The target is an Hpt domain-containing protein from an unclassified Rhizobacter: MNFPKVTFDTRRALADFDGDADSIAKVLLAFLEDLDTGRTALEDAPARGRAAYAAVLHELANSLESIWCFDAGRRVREIERSCHGGEVLDTVLVQHEVTQLLEAAADGAREWLRQRFS

The starting binder is a nanobody (VHH): DVQLVESGGGLVQPGGSLRLSCAYSGSISNIFSIDWYRQAPGKERELVAGIVIGSPPSADSTNYADSVKGRFTISRDSAKNTVYLQMNSLKPEDTAVYYCNARKIVRADLIDYWGQGTQVTVSS

The site lies on the target's helices. The binder's CDR3 loop covers nonpolar target residues L29, A30, L32 and F117, along with charged K26 and E33. CDR1 touches target E33, R110 and L113, while CDR2 meets target R39, R110 and R114.

Numbering is sequential along each chain, and residues belong to the binder unless assigned to the target. All structures and binding effects are model predictions, so experiments might show something different.

## V106K+A108Y+L110V

V106 grazes target E33, A108 rests on target K26 and A30 with a backbone hydrogen bond to E33, and L110 lies against target L29 and F117. What does V106K+A108Y+L110V do?

Computed binding goes down sharply from the start, and the variant has no reliable bound position. Tyrosine may crowd alanine's space, or valine may fall short of the nonpolar patch, but the mutations cannot be separated.

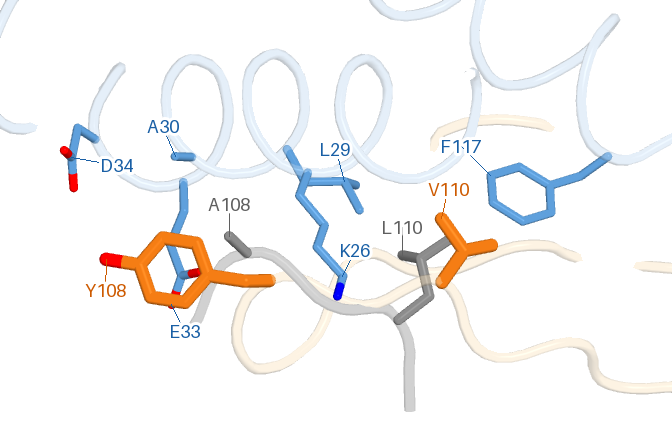
A108Y and L110V are shown near target K26, L29, A30, E33 and F117, with old side chains gray, new ones orange and target residues blue. Throughout, dashed lines are the polar contacts of just the one model drawn; a bond that most other predictions lack is treated as absent in the text.

## N30R+R107N

N30 touches target E33, to which R107 makes a backbone hydrogen bond. How does N30R+R107N fare?

Computed binding holds about level. R30 adds a hydrogen bond to the backbone of target E33. N107 keeps the existing bond, plausibly because a backbone contact needs no particular side chain.

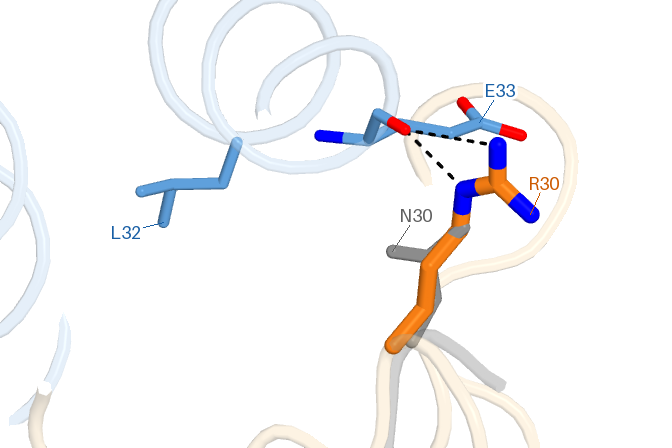
N30R is shown beside target L32 and E33.

## S55N

In CDR2, S55 hydrogen-bonds to target R39. What follows from S55N?

The complex is predicted to be about as stable as before. N55 leans on target R39 without the bond, perhaps an even trade. The starting design remains the running best.

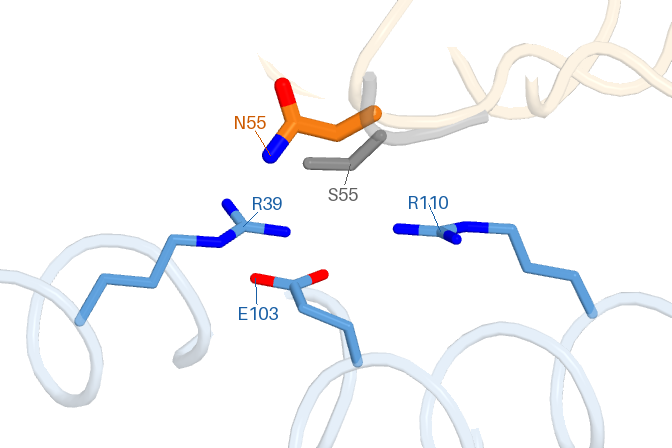
S55N appears with target R39, E103 and R110.

## I111E

I111, in CDR3, has no lasting target contact. Does the charge added by I111E matter?

There is little change in computed binding. The glutamate also finds no steady partner, which suggests this position lies outside the interface.

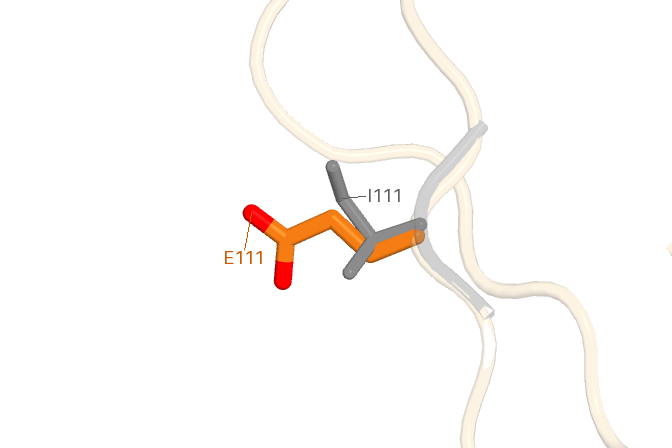
I111E is shown with no target residue near enough to draw.

## S55N+R107N

S55 bonds to target R39, and the backbone of R107 to target E33. What happens with S55N+R107N?

The pair is predicted to stabilize the complex and becomes the running best. N55 rests on target R39 and hydrogen-bonds to target E103, while N107 keeps the backbone bond. The amide's longer reach may help, but S55N alone is neutral, and the contacts do not explain why the combination matters.

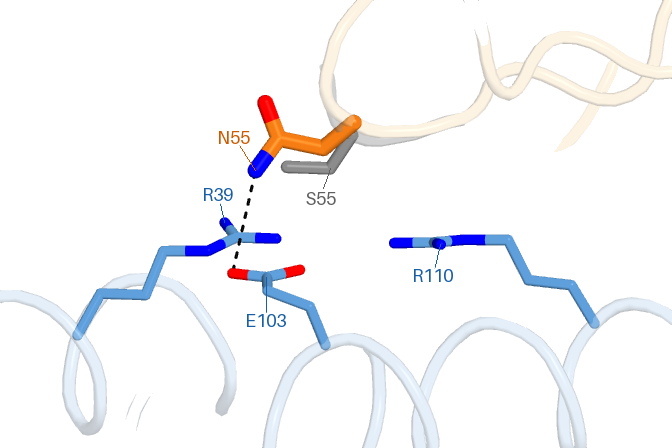
S55N is drawn among target R39, E103 and R110.

## P56F

P56, in CDR2, makes no steady contact with the target. What does an aromatic ring do here, in P56F?

Computed binding goes down. F56 reaches target F3, and N55 trades packing on target R39 for a hydrogen bond while engaging target E103 more closely. V52 loses its contact with target R110, so the loop may rearrange at a net cost.

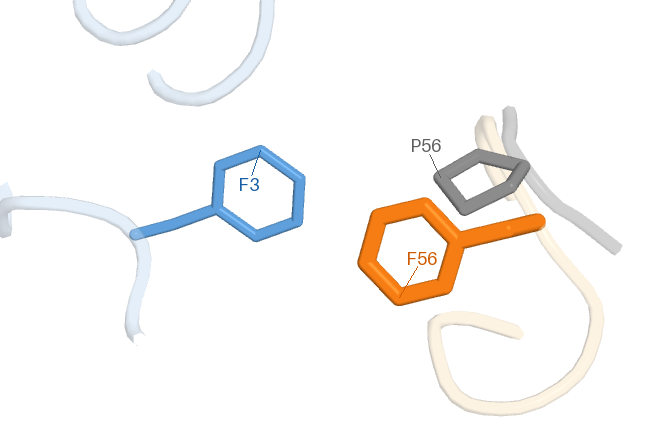
P56F is shown with target F3.

## I51F+N55D+L110E

I51 brushes target R114, N55 contacts target R39 and E103, and L110 covers target L29 and F117. How does I51F+N55D+L110E compare?

It is predicted to destabilize the complex greatly, leaving no dependable binding geometry. Possible causes include a charge on the nonpolar patch, repulsion between D55 and target E103, and the bulk of F51.

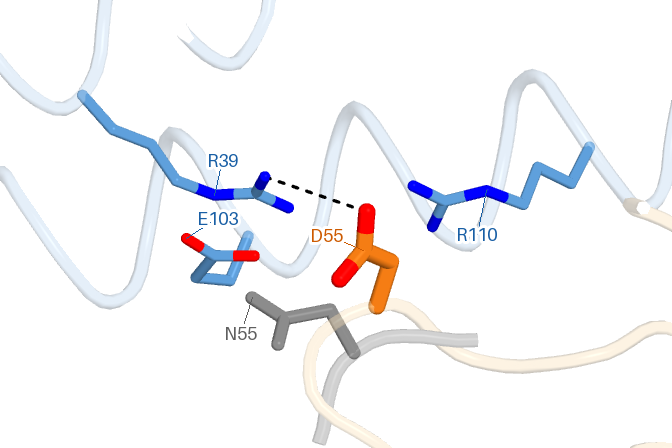
N55D appears near target R39, E103 and R110.

## G54S

G54 only skims target R110. What comes of giving it a small polar side chain with G54S?

Computed binding goes up, making this variant the running best. S54 hydrogen-bonds to target D107 and R110, a likely source of the gain, since a hydroxyl can both donate and accept. F32 also gains contact with target R114, although binder R103 now lies near that like charge.

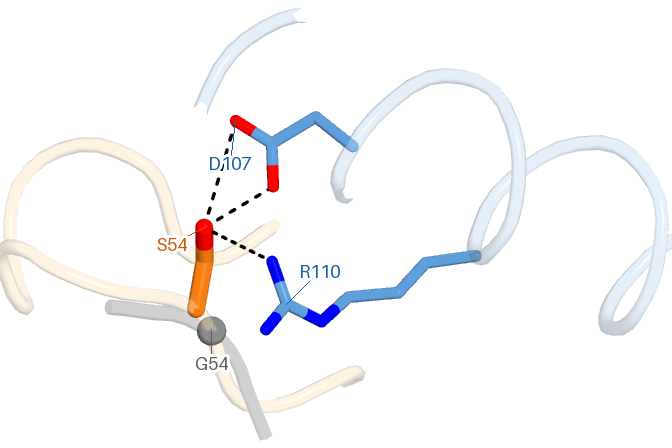
G54S is shown beside target D107 and R110.

## F32L+S54P+I105F

F32 sits against target R110, L113 and R114, S54 bonds to target D107 and R110, and I105 nestles among target L29, L32 and E33. What is the effect of F32L+S54P+I105F?

A large drop in computed binding follows, and the binder cannot be placed with confidence. Proline removes the hydroxyl and the other mutations reshape two nonpolar contacts, so any of them could contribute.

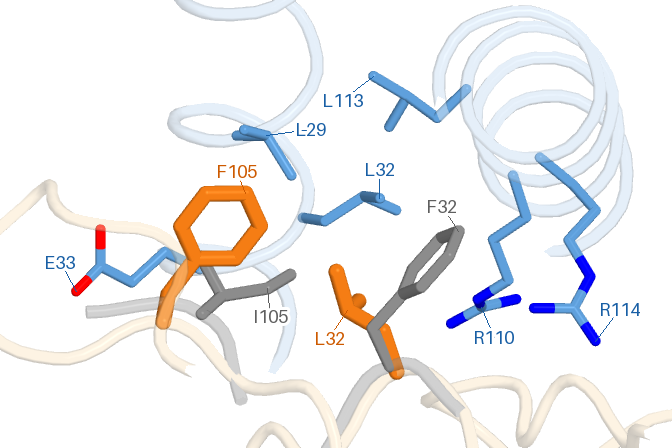
F32L and I105F are overlaid on the earlier design's pose, near target L29, L32, E33, R110, L113 and R114.

## I53D+I105K

I53 makes a backbone hydrogen bond to target R110, and I105 contacts target L29, L32 and E33. How do the charges of I53D+I105K fare?

The variant is predicted to destabilize the complex severely, and no clear bound arrangement emerges. Although each new residue has an opposite charge nearby, burying lysine against leucines may cost more than pairing could repay.

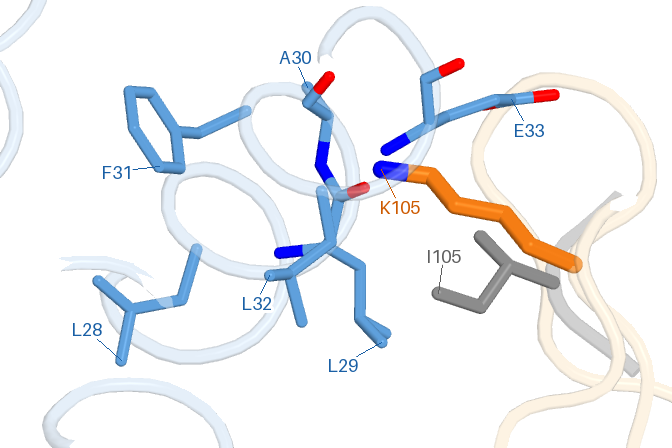
I105K is overlaid on the earlier design's pose, beside target residues L28 through E33.

## I53P+P56F+D109E

In the running best, the I53 backbone bonds to target R110, P56 has no steady partner, and D109 only grazes target L29. What does I53P+P56F+D109E bring?

Computed binding goes up, and all three mutations join the running best. F56 lies across target Q100, E103 and A104, and E109 forms a salt bridge with target K26. Positions 53 and 54 lose their hydrogen bonds to target R110.

Since P56F alone is unfavorable in an earlier design, context seems to matter. P53 and S54 may steer the ring onto this helix, while glutamate's extra length may help it reach the lysine. No single mutation can take the credit.

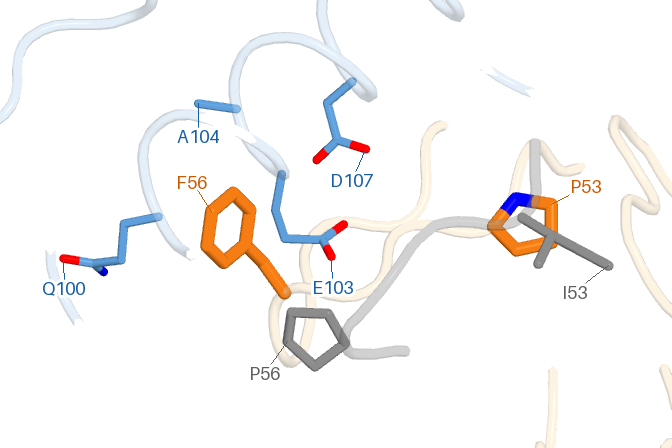
P56F and I53P are shown with target Q100, E103, A104 and D107.

## G50K

G50 makes slight contact with target R114. What happens when G50K adds a long, positive side chain?

Computed binding goes down steeply. K50 finds no steady partner, and target R114 loses both its contact with binder F32 and a salt bridge with binder D35, despite gaining a bond to binder S61. F56 shifts from target Q100 toward D107. The lysine's bulk or charge probably disturbs the fit around target R114.

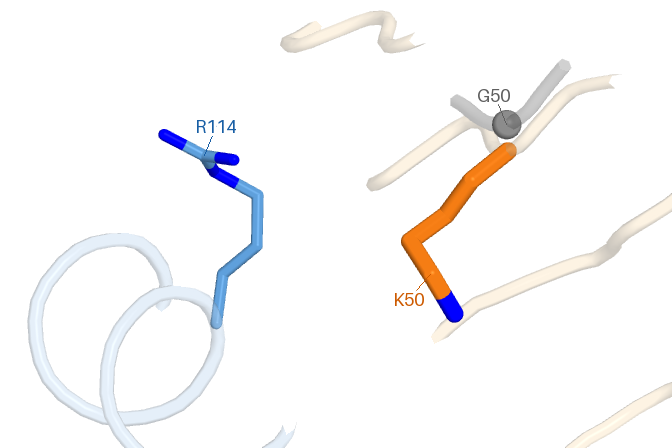
G50K is drawn near target R114.

## F32D+I105M

F32 covers target R110, L113 and R114, while I105 meets target L29, L32 and E33. How does the complex respond to F32D+I105M?

Strong destabilization is predicted, with no trustworthy bound structure. Aspartate could pair with arginine but cannot replace a ring's broad nonpolar face, and flexible methionine may fit less snugly than isoleucine.

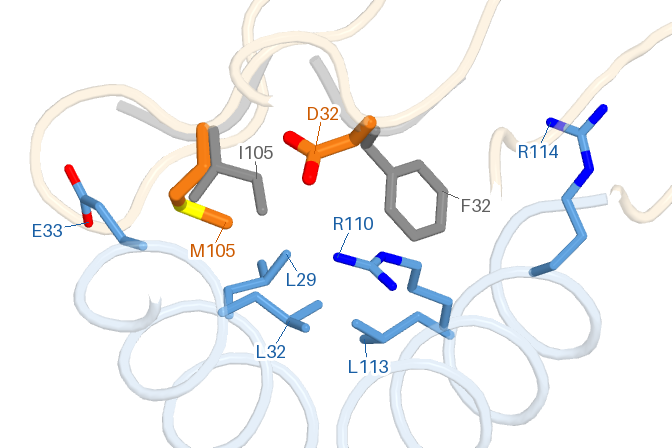
I105M and F32D are overlaid on the earlier design's pose, with target L29, L32, E33, R110, L113 and R114.

## P53L+S54G

P53 lightly touches target D107 and R110, and S54 hydrogen-bonds to target D107. Where does P53L+S54G lead?

Computed binding falls far below that of the running best. The L53 backbone and N55 bond to target R110, but the bond to target D107 disappears. F32 and D35 also lose target R114, and F56 loses target Q100. A more flexible loop may hold these contacts less well.

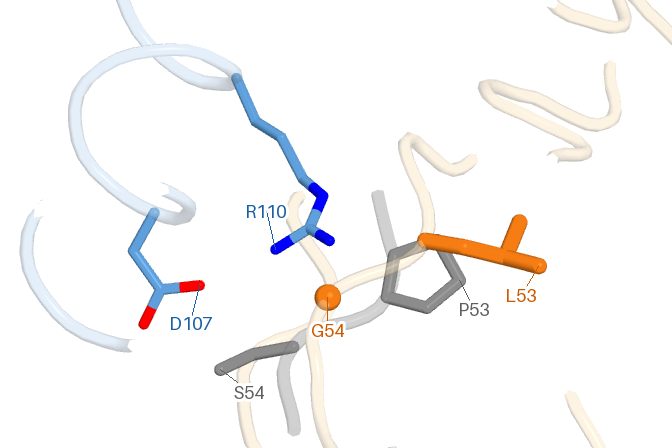
S54G and P53L appear beside target D107 and R110.

## I51V+I105K

I51 skims target R114, and I105 rests on target L29, L32 and E33. What results from I51V+I105K?

The pair is predicted to destabilize the complex greatly, leaving the binder's placement uncertain. Both variants carrying I105K fare badly, which points toward the lysine, though it is never tested alone.

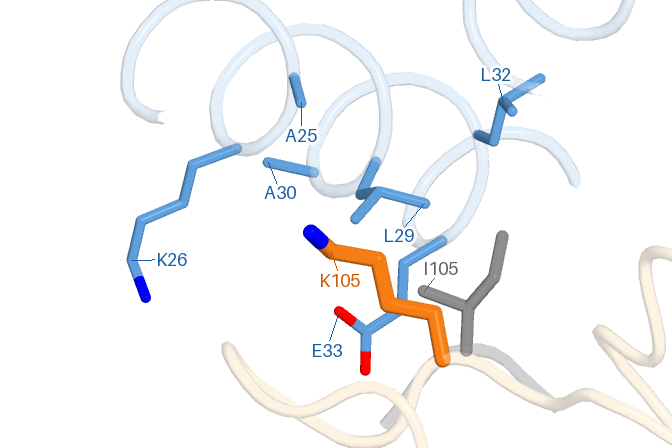
I105K is overlaid on the earlier design's pose, near target K26, L29, A30, L32 and E33.

## R103F

Binder R103 sits close to target R114, another positive charge. What does removing its charge with R103F do?

Computed binding goes down sharply, and no reliable complex is modelled. The contacts do not explain this. The arginine might support CDR3's shape, or the rigid ring might not fit.

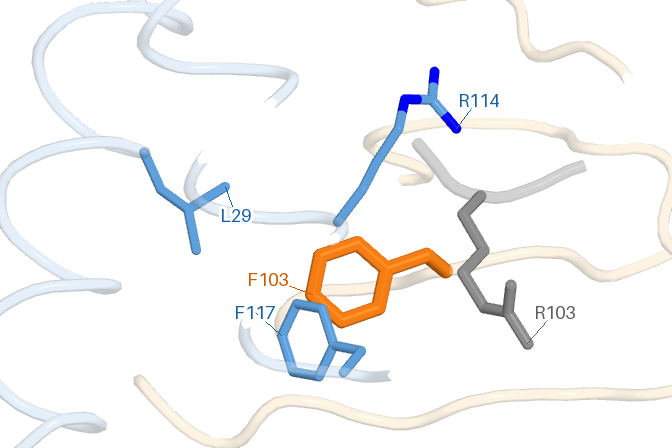
R103F is shown with target L29, R114 and F117.

## V52L+N55S

V52 lies against target R110 and R114, and N55 touches and hydrogen-bonds to target E103. How does V52L+N55S compare?

It is predicted to destabilize the complex. L52 keeps valine's partners, S55 bonds to target R39 and E103, and S61 and N63 gain contacts. However, F32 and D35 lose target R114, and F56 loses target A104. Those losses may outweigh the added hydrogen bonds.

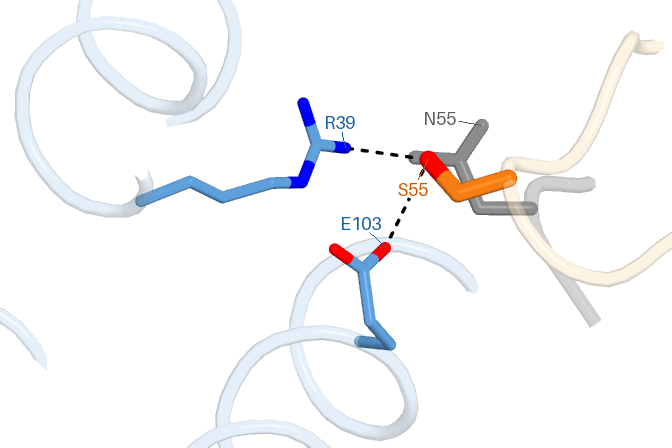
N55S is drawn beside target R39 and E103.

## The overall best

The best design carries I53P+G54S+S55N+P56F+R107N+D109E, and its computed binding is far above that of the start, with a confidently modelled interface.

Its sequence is: DVQLVESGGGLVQPGGSLRLSCAYSGSISNIFSIDWYRQAPGKERELVAGIVPSNFPSADSTNYADSVKGRFTISRDSAKNTVYLQMNSLKPEDTAVYYCNARKIVNAELIDYWGQGTQVTVSS

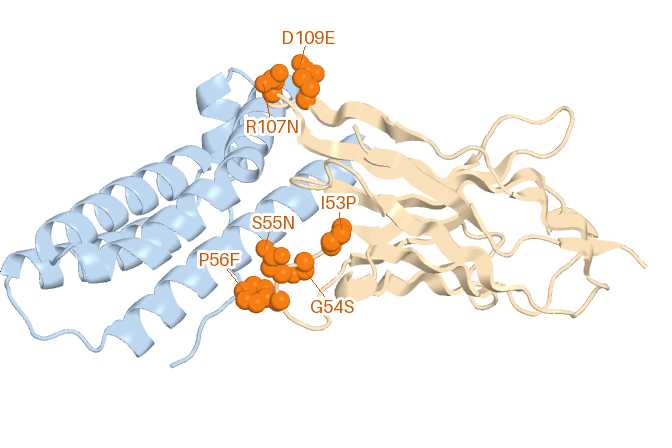
The final complex is shown with the target pale blue, the binder pale orange and side chains that differ from the start as orange spheres.

## What this target wants

The predictions favor keeping nonpolar I105 and L110 around target L29, and aromatic F32 against target R110, L113 and R114. In the favored CDR3, position 107 and small A108 make backbone bonds to target E33, and E109 pairs with target K26. In CDR2, they favor a combination: rigid P53, S54 and N55 hydrogen-bonding to target D107 and E103 respectively, and F56 lying along the helix.

They disfavor lysine at 50, phenylalanine at 103, and variants that pull F32 and D35 away from target R114. Charges at 32, 105 and 110 also look best avoided, although that evidence comes only from combined mutations.